A loop phenylalanine was the most distinctive residue at this site on FabG, the 3-oxoacyl-[acyl-carrier-protein] reductase. Side chains from the second and third helices of the starting design, a 68-residue minibinder, gathered around its ring. All structures and binding effects here came from prediction, so they are plausible guesses rather than measurements.

Target sequence: MDFNGKHIVVTGASSGIGLVSAQMFAARGARVSMLARRRNVLDEAVSGIGANAVGFATDVGDKAQLEQALDDAAAHFGPIEGLFANAGLTGGFTPAVSFDPDVFEETIRVNLTSVFWAIQKVLPAMIEAKKGAILVTGSMGSKRGMAMNPAYVASKHGVLGLARAIAVEMAPHNIRCNCIIPGFIRTEALDRIPPEQQGKIEARIPQRRMGTSEELAEVAAFLLSDAASHVTGQDWAVDGGVLESIEV

Starting binder: MYSDEERERLFLEMLAHLEEMGNEEFFSFVLTHMVSYSSQFDEEDFKRLVDDLIDYWLENILKPDLEK

Predicted structure:
Amino acid sequence: MDFNGKHIVVTGASSGIGLVSAQMFAARGARVSMLARRRNVLDEAVSGIGANAVGFATDVGDKAQLEQALDDAAAHFGPIEGLFANAGLTGGFTPAVSFDPDVFEETIRVNLTSVFWAIQKVLPAMIEAKKGAILVTGSMGSKRGMAMNPAYVASKHGVLGLARAIAVEMAPHNIRCNCIIPGFIRTEALDRIPPEQQGKIEARIPQRRMGTSEELAEVAAFLLSDAASHVTGQDWAVDGGVLESIEV
Amino acid sequence: MYSDEERERLFLEMLAHLEEMGNEEFFSFVLTHMVSYSSQFDEEDFKRLVDDLIDYWLENILKPDLEK
Repeated sequence: MDFNGKHIVVTGASSGIGLVSAQMFAARGARVSMLARRRNVLDEAVSGIGANAVGFATDVGDKAQLEQALDDAAAHFGPIEGLFANAGLTGGFTPAVSFDPDVFEETIRVNLTSVFWAIQKVLPAMIEAKKGAILVTGSMGSKRGMAMNPAYVASKHGVLGLARAIAVEMAPHNIRCNCIIPGFIRTEALDRIPPEQQGKIEARIPQRRMGTSEELAEVAAFLLSDAASHVTGQDWAVDGGVLESIEV
Repeated sequence: MYSDEERERLFLEMLAHLEEMGNEEFFSFVLTHMVSYSSQFDEEDFKRLVDDLIDYWLENILKPDLEK
């Protein structure tokens, strides 16, 4: 049991890497507080995990809701020992010249500002305990440009810098902060893409396959666990070599 | 924006049109974006991404192609 009762909060926990990670953490003995916007989807996810999970319907882009949910989580399972700040928005897809400024600001608020709000909220208890682990979800867009995605790319580059600032400042308190960078990961959302077209994507990956949600969650689990006790300030890609490749 | 039924229909039409016209660059771009986001986002966020892709294709690719 790698987590041995550790209280971990996961935002964006009702789908994707957030859900798979919450399931894995609970299966490894964590007590998991799952935050997501949609109550019905969240309740179903919590029910599938059982007594080691609790759900709080939360819009992380609303500071008061986020702080209340984190207070409720701490009241339920005790002090928060791990944070996986995974909630985010796609940030729109539009040429920069006509990109909606309100969508830009919303994307920054949800993908970047809310991550800081969550970190700031959990830090006092971690400082008191002289122990904590924080993980934030980056993107390949944290390290590369993506056309017509200026809000997303700006927010995901920003989250990398935020994680580094927290890591350096909090290291004397035995609090670690890292970023996980998902590459091309096979999820249910991709089932609607014909297999031959998925093969075109896989040909661009040095490992010649998409990663699995479980492979991504294994890295998340490691970075949040005590096995990573000297790993801080890092951004780890789980991408099969994409970011380190020169593809022509 | 689009209903679930209309979204699925338009998405498949977009993929077919891009393949037929040989627009490999935008086709690859669409698939790359869908795959890059899918690990983090819930179904409603993913639907919004798909709607944005369909809207871009309609205005910037399909409409100009039909006017030729």

Each mutant was built on and compared with the best design so far, called the parent.

## Mutant 1

With Y37F, L49H and L53I, the binder ended up binding better in the prediction. Binder Phe37 kept the packing on target Thr90, Met146 and Tyr152 but gave up the hydrogen bond to Asn149. In helix 3, His49 added a hydrogen bond to target Thr90 and contact with Phe93, which binder Ile53 also touched. Histidine plausibly suited this partly polar loop, though no mutation was tested alone. All three were carried forward.

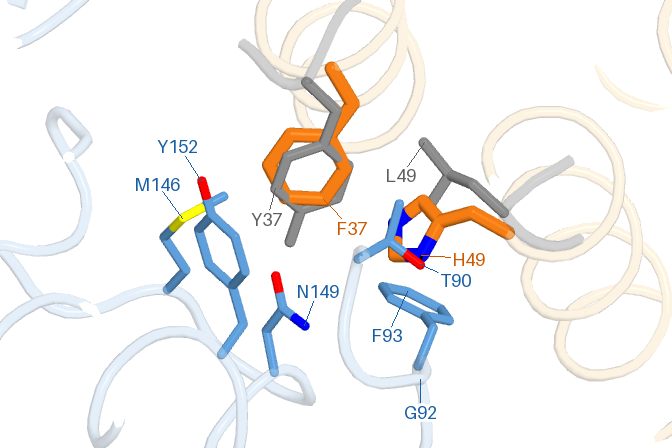
Y37F and L49H near target Thr90, Phe93, Asn149 and Tyr152, with old side chains gray, new ones orange and target residues blue. Dashes in these pictures mark polar contacts in a single prediction; the text follows the consensus of the predictions, so the two can differ.

## Mutant 2

The model suggested that L31D with F46I did little to recognition of the target. In helix 2, Asp31 traded leucine's packing on target Ile193, Gln197 and Ile201 for a salt bridge to Arg204, while binder position 46 remained marginal. The pose shifted and helix 1 gained contact with target Ile193 and Pro194, perhaps offsetting the lost packing. The parent stayed.

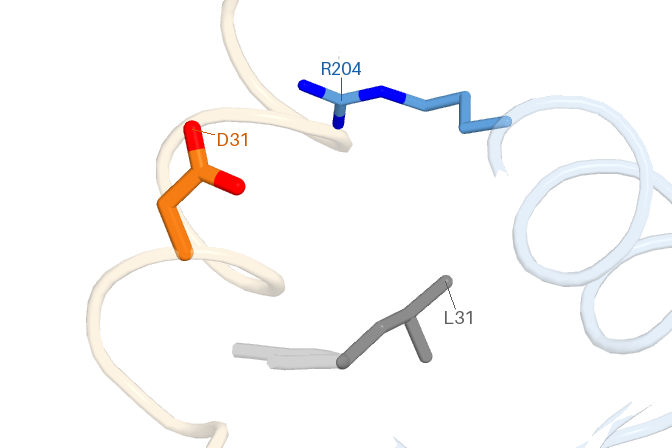
L31D beside target Arg204, with the old binder laid onto the new pose.

## Mutant 3

When the binder took on M34V, the predicted result was an improvement in binding. In helix 2, Met34 had rested on target Ile193, whereas valine only grazed Leu190 and Ile193. The contacts did not readily explain the gain, although a shorter, less flexible side chain may have been easier to accommodate. M34V joined the parent.

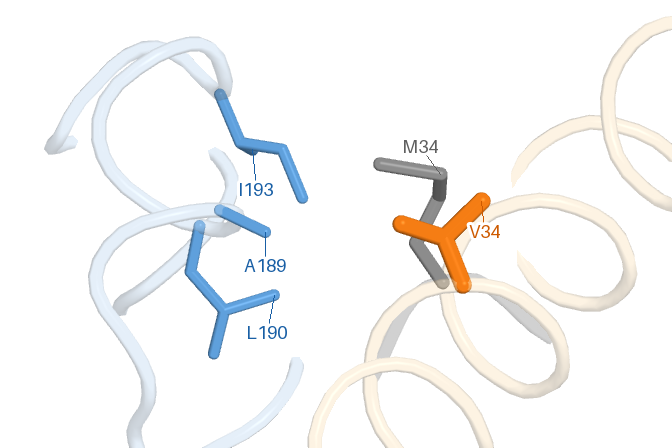
M34V beside target Ala189, Leu190 and Ile193.

## Mutant 4

With L31F, S36A and Y56L in place, predicted binding fell. Each position kept its target partners: Ile193, Gln197 and Ile201 for binder residue 31, Phe184 for 36, and Phe93, Pro95 and Met148 for 56. The contacts therefore left the decline unexplained, and the set was dropped.

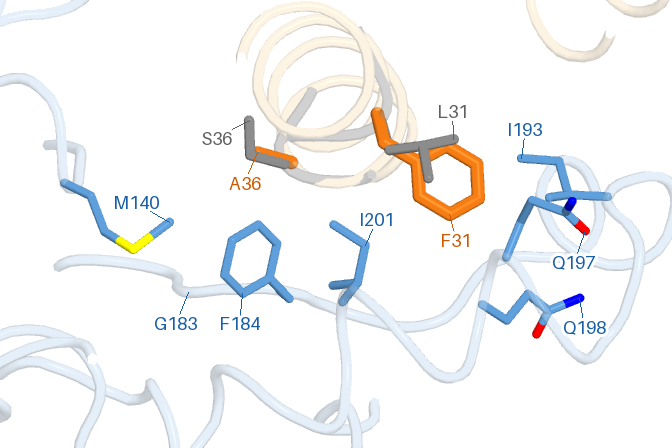
L31F and S36A among target Phe184, Ile193, Gln197 and Ile201.

## Mutant 5

The variant with L15K, F37I and D52Y seemed, by computation, to bind less strongly than the parent. Binder Lys15 brushed target Pro194, Ile37 kept its predecessor's neighbours, and Tyr52 lay against target Gly92 instead of Phe93. Elsewhere, the salt bridge from binder Glu8 to target Arg192 and the hydrogen bond from binder Ser28 to target Arg204 disappeared. Those losses may have contributed, and the parent was retained.

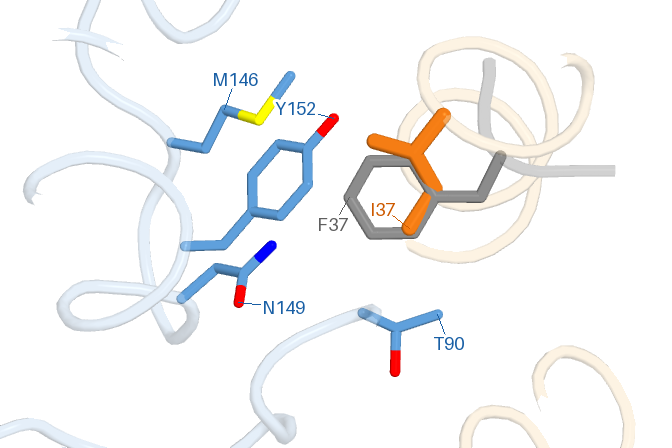
F37I among target Thr90, Met146, Asn149 and Tyr152.

## Mutant 6

Checked in silico, H33F, S38E and D42N looked like a large downgrade. Binder His33 had nestled against target Phe93, Met146 and Asn149, but phenylalanine found no lasting contact. In the binder's loop, neutral Asn42 lost the salt bridges to target Arg37 and Arg38. Binder Glu38 kept a hydrogen bond to target Thr187 and added one to the Ala189 backbone, apparently without making up the difference. None was kept.

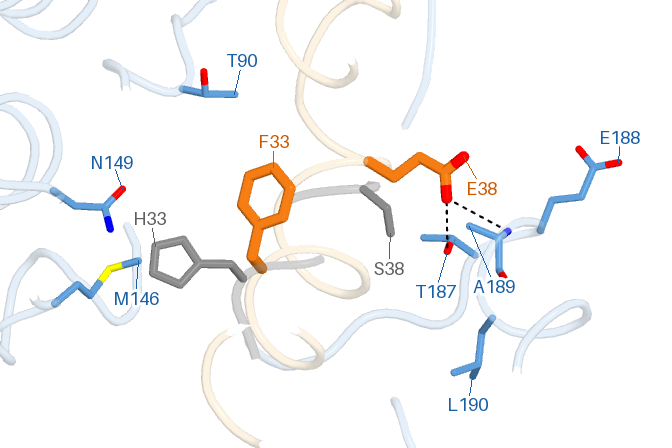
S38E and H33F with target Met146, Asn149, Thr187 and Ala189.

## Mutant 7

As for F37Y with D42L, the modelled binder ended up binding worse. Binder Tyr37 recovered its hydrogen bond to target Asn149, but Leu42 could only lean on target Arg37, where aspartate had paired with both Arg37 and Arg38. Losing that charge was a likely cost, and the parent stood.

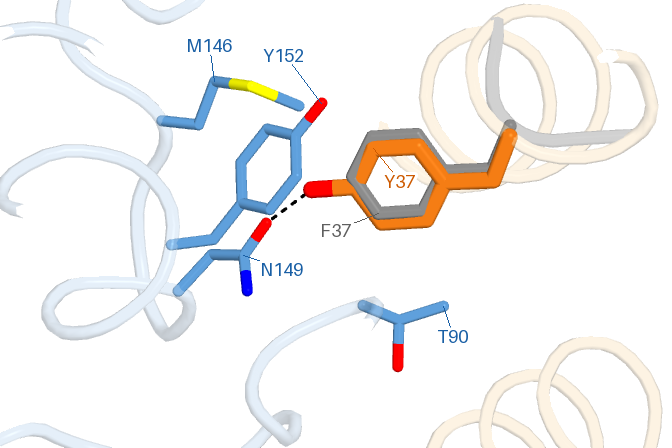
F37Y among target Thr90, Met146, Asn149 and Tyr152.

## Mutant 8

The model suggested that L12D with D42S hindered recognition. In helix 1, Asp12 gained a salt bridge to target Arg192, while binder Ser42 lost the arginine pairing and merely skimmed target Ser15. Asparagine, leucine and serine at 42 had now all appeared in poorer mutants, pointing to a need for negative charge, though each came with other mutations. This pair was discarded.

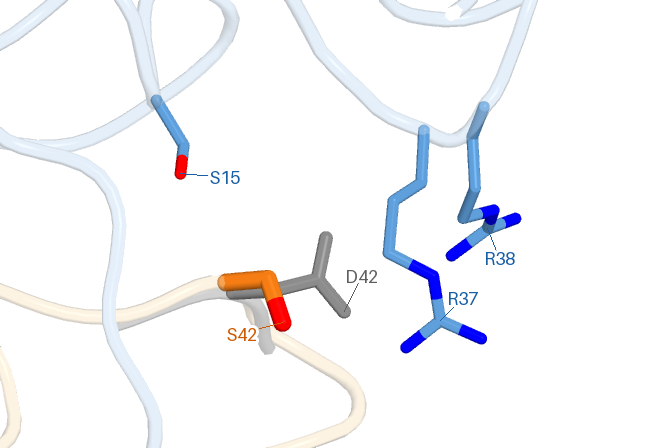
D42S near target Ser15, Arg37 and Arg38.

## Mutant 9

Giving the binder L15Y, V34L and I53V resulted in a large predicted loss of binding. Binder Tyr15 reached target Gln197, and binder Leu34 held no stable contact. Target Phe93 still met binder Val53 but lost binder Phe26. Looser packing around that ring or extra length at 34 might have mattered, but these modest changes hardly explained the size of the drop. The parent stayed.

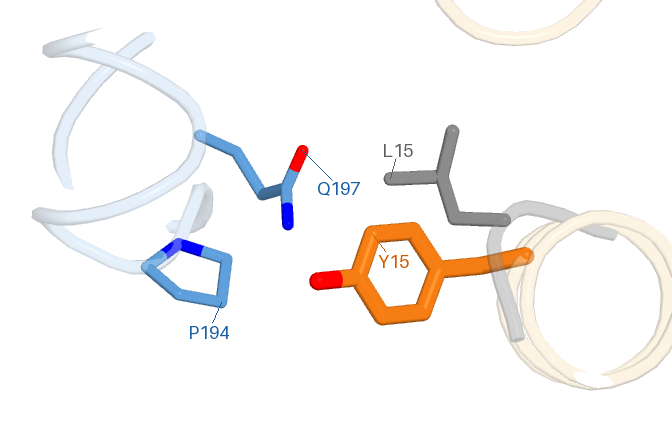
L15Y beside target Pro194 and Gln197.

## Mutant 10

With F29I and V35A in place, computed binding rose sharply. Both mutations shrank helix 2 side chains. Ile29 kept target Phe93 and Ala147 but left Met148, while Ala35 kept target Phe184 and Ile201 but left Leu190 and Met210.

Binder His33 gained a hydrogen bond to the backbone of target Ala147, and binder Leu12 and Phe37 reached target Pro194 and Asn149, respectively. Less bulk may have let the helix settle better, although the credit could not be divided. Both mutations were carried forward.

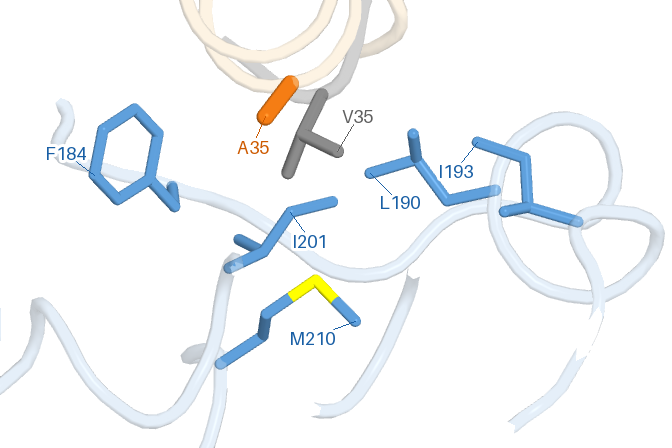
V35A among target Phe184, Leu190, Ile201 and Met210.

## Mutant 11

The variant with F37W and E44K appeared to bind far less strongly than the parent in the model. Binder Trp37 lost contact with target Thr90, suggesting that the larger ring fitted awkwardly. In helix 3, Glu44 had lain against target Arg38, whereas lysine brought a like charge and scarcely reached it. Either could have hurt, and neither was kept.

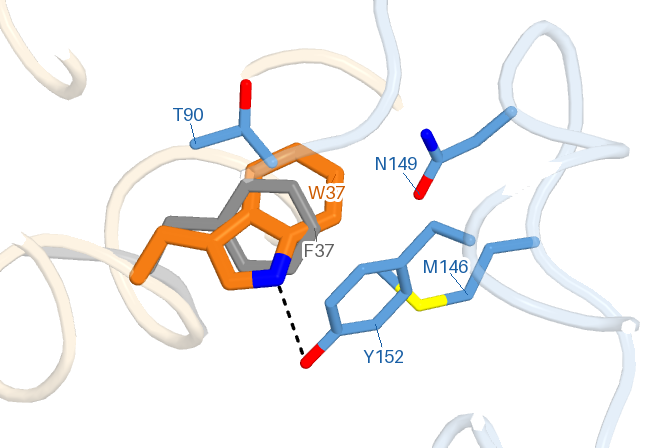
F37W among target Thr90, Met146, Asn149 and Tyr152.

## Mutant 12

Checked in silico, S28K looked like a wash. Ser28 in helix 2 had hardly touched target Arg204. Lysine packed against it but brought positive charges together, so the effects may have cancelled. The parent kept its serine.

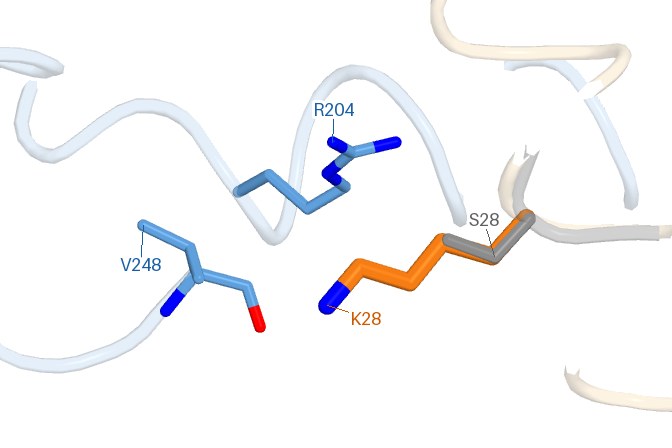
S28K near target Arg204 and Val248.

## Mutant 13

With E8Y, E43K and H49W, the binder ended up with worse predicted binding. Binder Tyr8 replaced the salt bridge to target Arg192 with packing and a hydrogen bond to its backbone, while binder position 43 stayed peripheral. Binder Trp49 hydrogen-bonded to target Asn149 instead of Thr90, and binder His33 came away from target Phe93. The new interactions were perhaps poor substitutes, and the set was dropped.

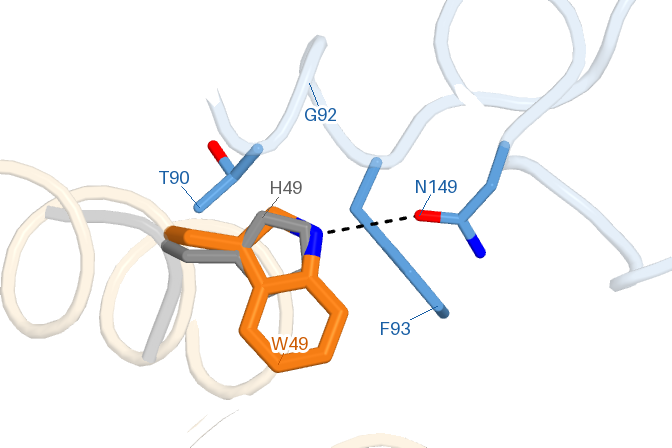
H49W with target Thr90, Gly92, Phe93 and Asn149.

## Mutant 14

The model suggested that F27L with F41A enhanced recognition. Binder Leu27 kept target Lys200 but let go of Gln197, which binder Leu31 picked up. In the loop, Ala41 surrendered the ring's packing on target Gly88, Leu89, Thr90 and Tyr152, along with a backbone hydrogen bond to Ser15.

Binder Asp45, meanwhile, exchanged its salt bridge to target Arg37 for contact with Leu89 and a hydrogen bond to the Thr90 backbone. Removing the ring may have let helix 3 approach that target loop. Both mutations were kept.

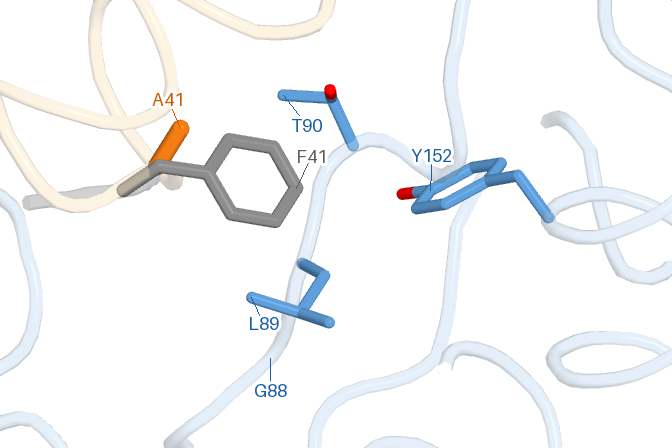
F41A beside target Gly88, Leu89, Thr90 and Tyr152.

## Mutant 15

When the binder took on F11W and S36F, the expected result was a loss of binding. Binder Trp11 still rested on target Ile193. In helix 2, Phe36 pressed against target Ser139, Met140, Met146, Tyr152 and Phe184, where serine had made only glancing contact. The added contacts did not explain the decline, though crowding was possible. The parent stayed.

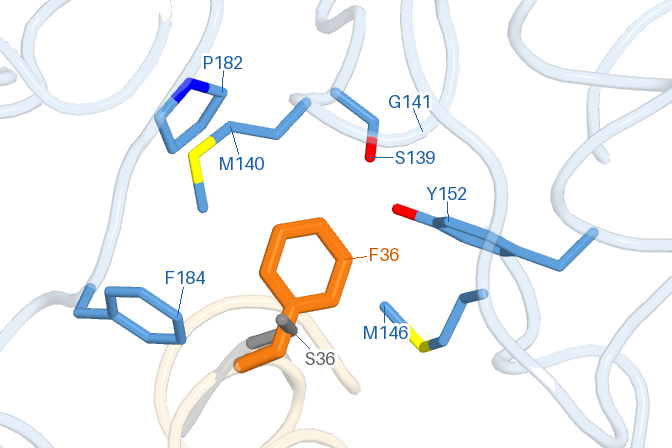
S36F among target Ser139, Met140, Met146, Tyr152 and Phe184.

## The best design

Mutant 14 ranked highest, with predicted binding far better than the start. It carried F27L, F29I, M34V, V35A, Y37F, F41A, L49H and L53I.

Final binder: MYSDEERERLFLEMLAHLEEMGNEEFLSIVLTHVASFSSQADEEDFKRHVDDIIDYWLENILKPDLEK

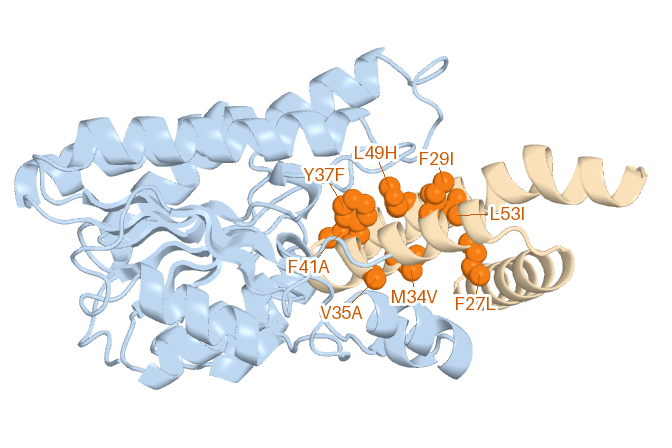
The final complex, with the target pale blue, the binder pale orange and side chains that differ from the start as orange spheres.

## What the predictions favored

The predictions favored surrounding target Phe93 with binder Phe26, Ile29, His33, His49, Ile53 and Tyr56. The histidines combined packing with hydrogen bonds, His33 to the target's Ala147 backbone and His49 to its Thr90. Phenylalanine at binder position 37 suited the patch formed by target Thr90, Met146 and Tyr152. Acidic side chains at binder positions 42 and 8 met the target's arginines, Arg37 and Arg38 for the former and Arg192 for the latter.

Elsewhere on the binder, the better designs used modest side chains: leucine at 27, valine at 34, and alanine at 35 and 41. Only the benefit of Val34 was isolated, so the other preferences rested on grouped mutations. With that caveat, the predictions argued against removing the charge at 42, replacing either histidine with a larger aromatic, or adding bulk at 34, 36 or 37.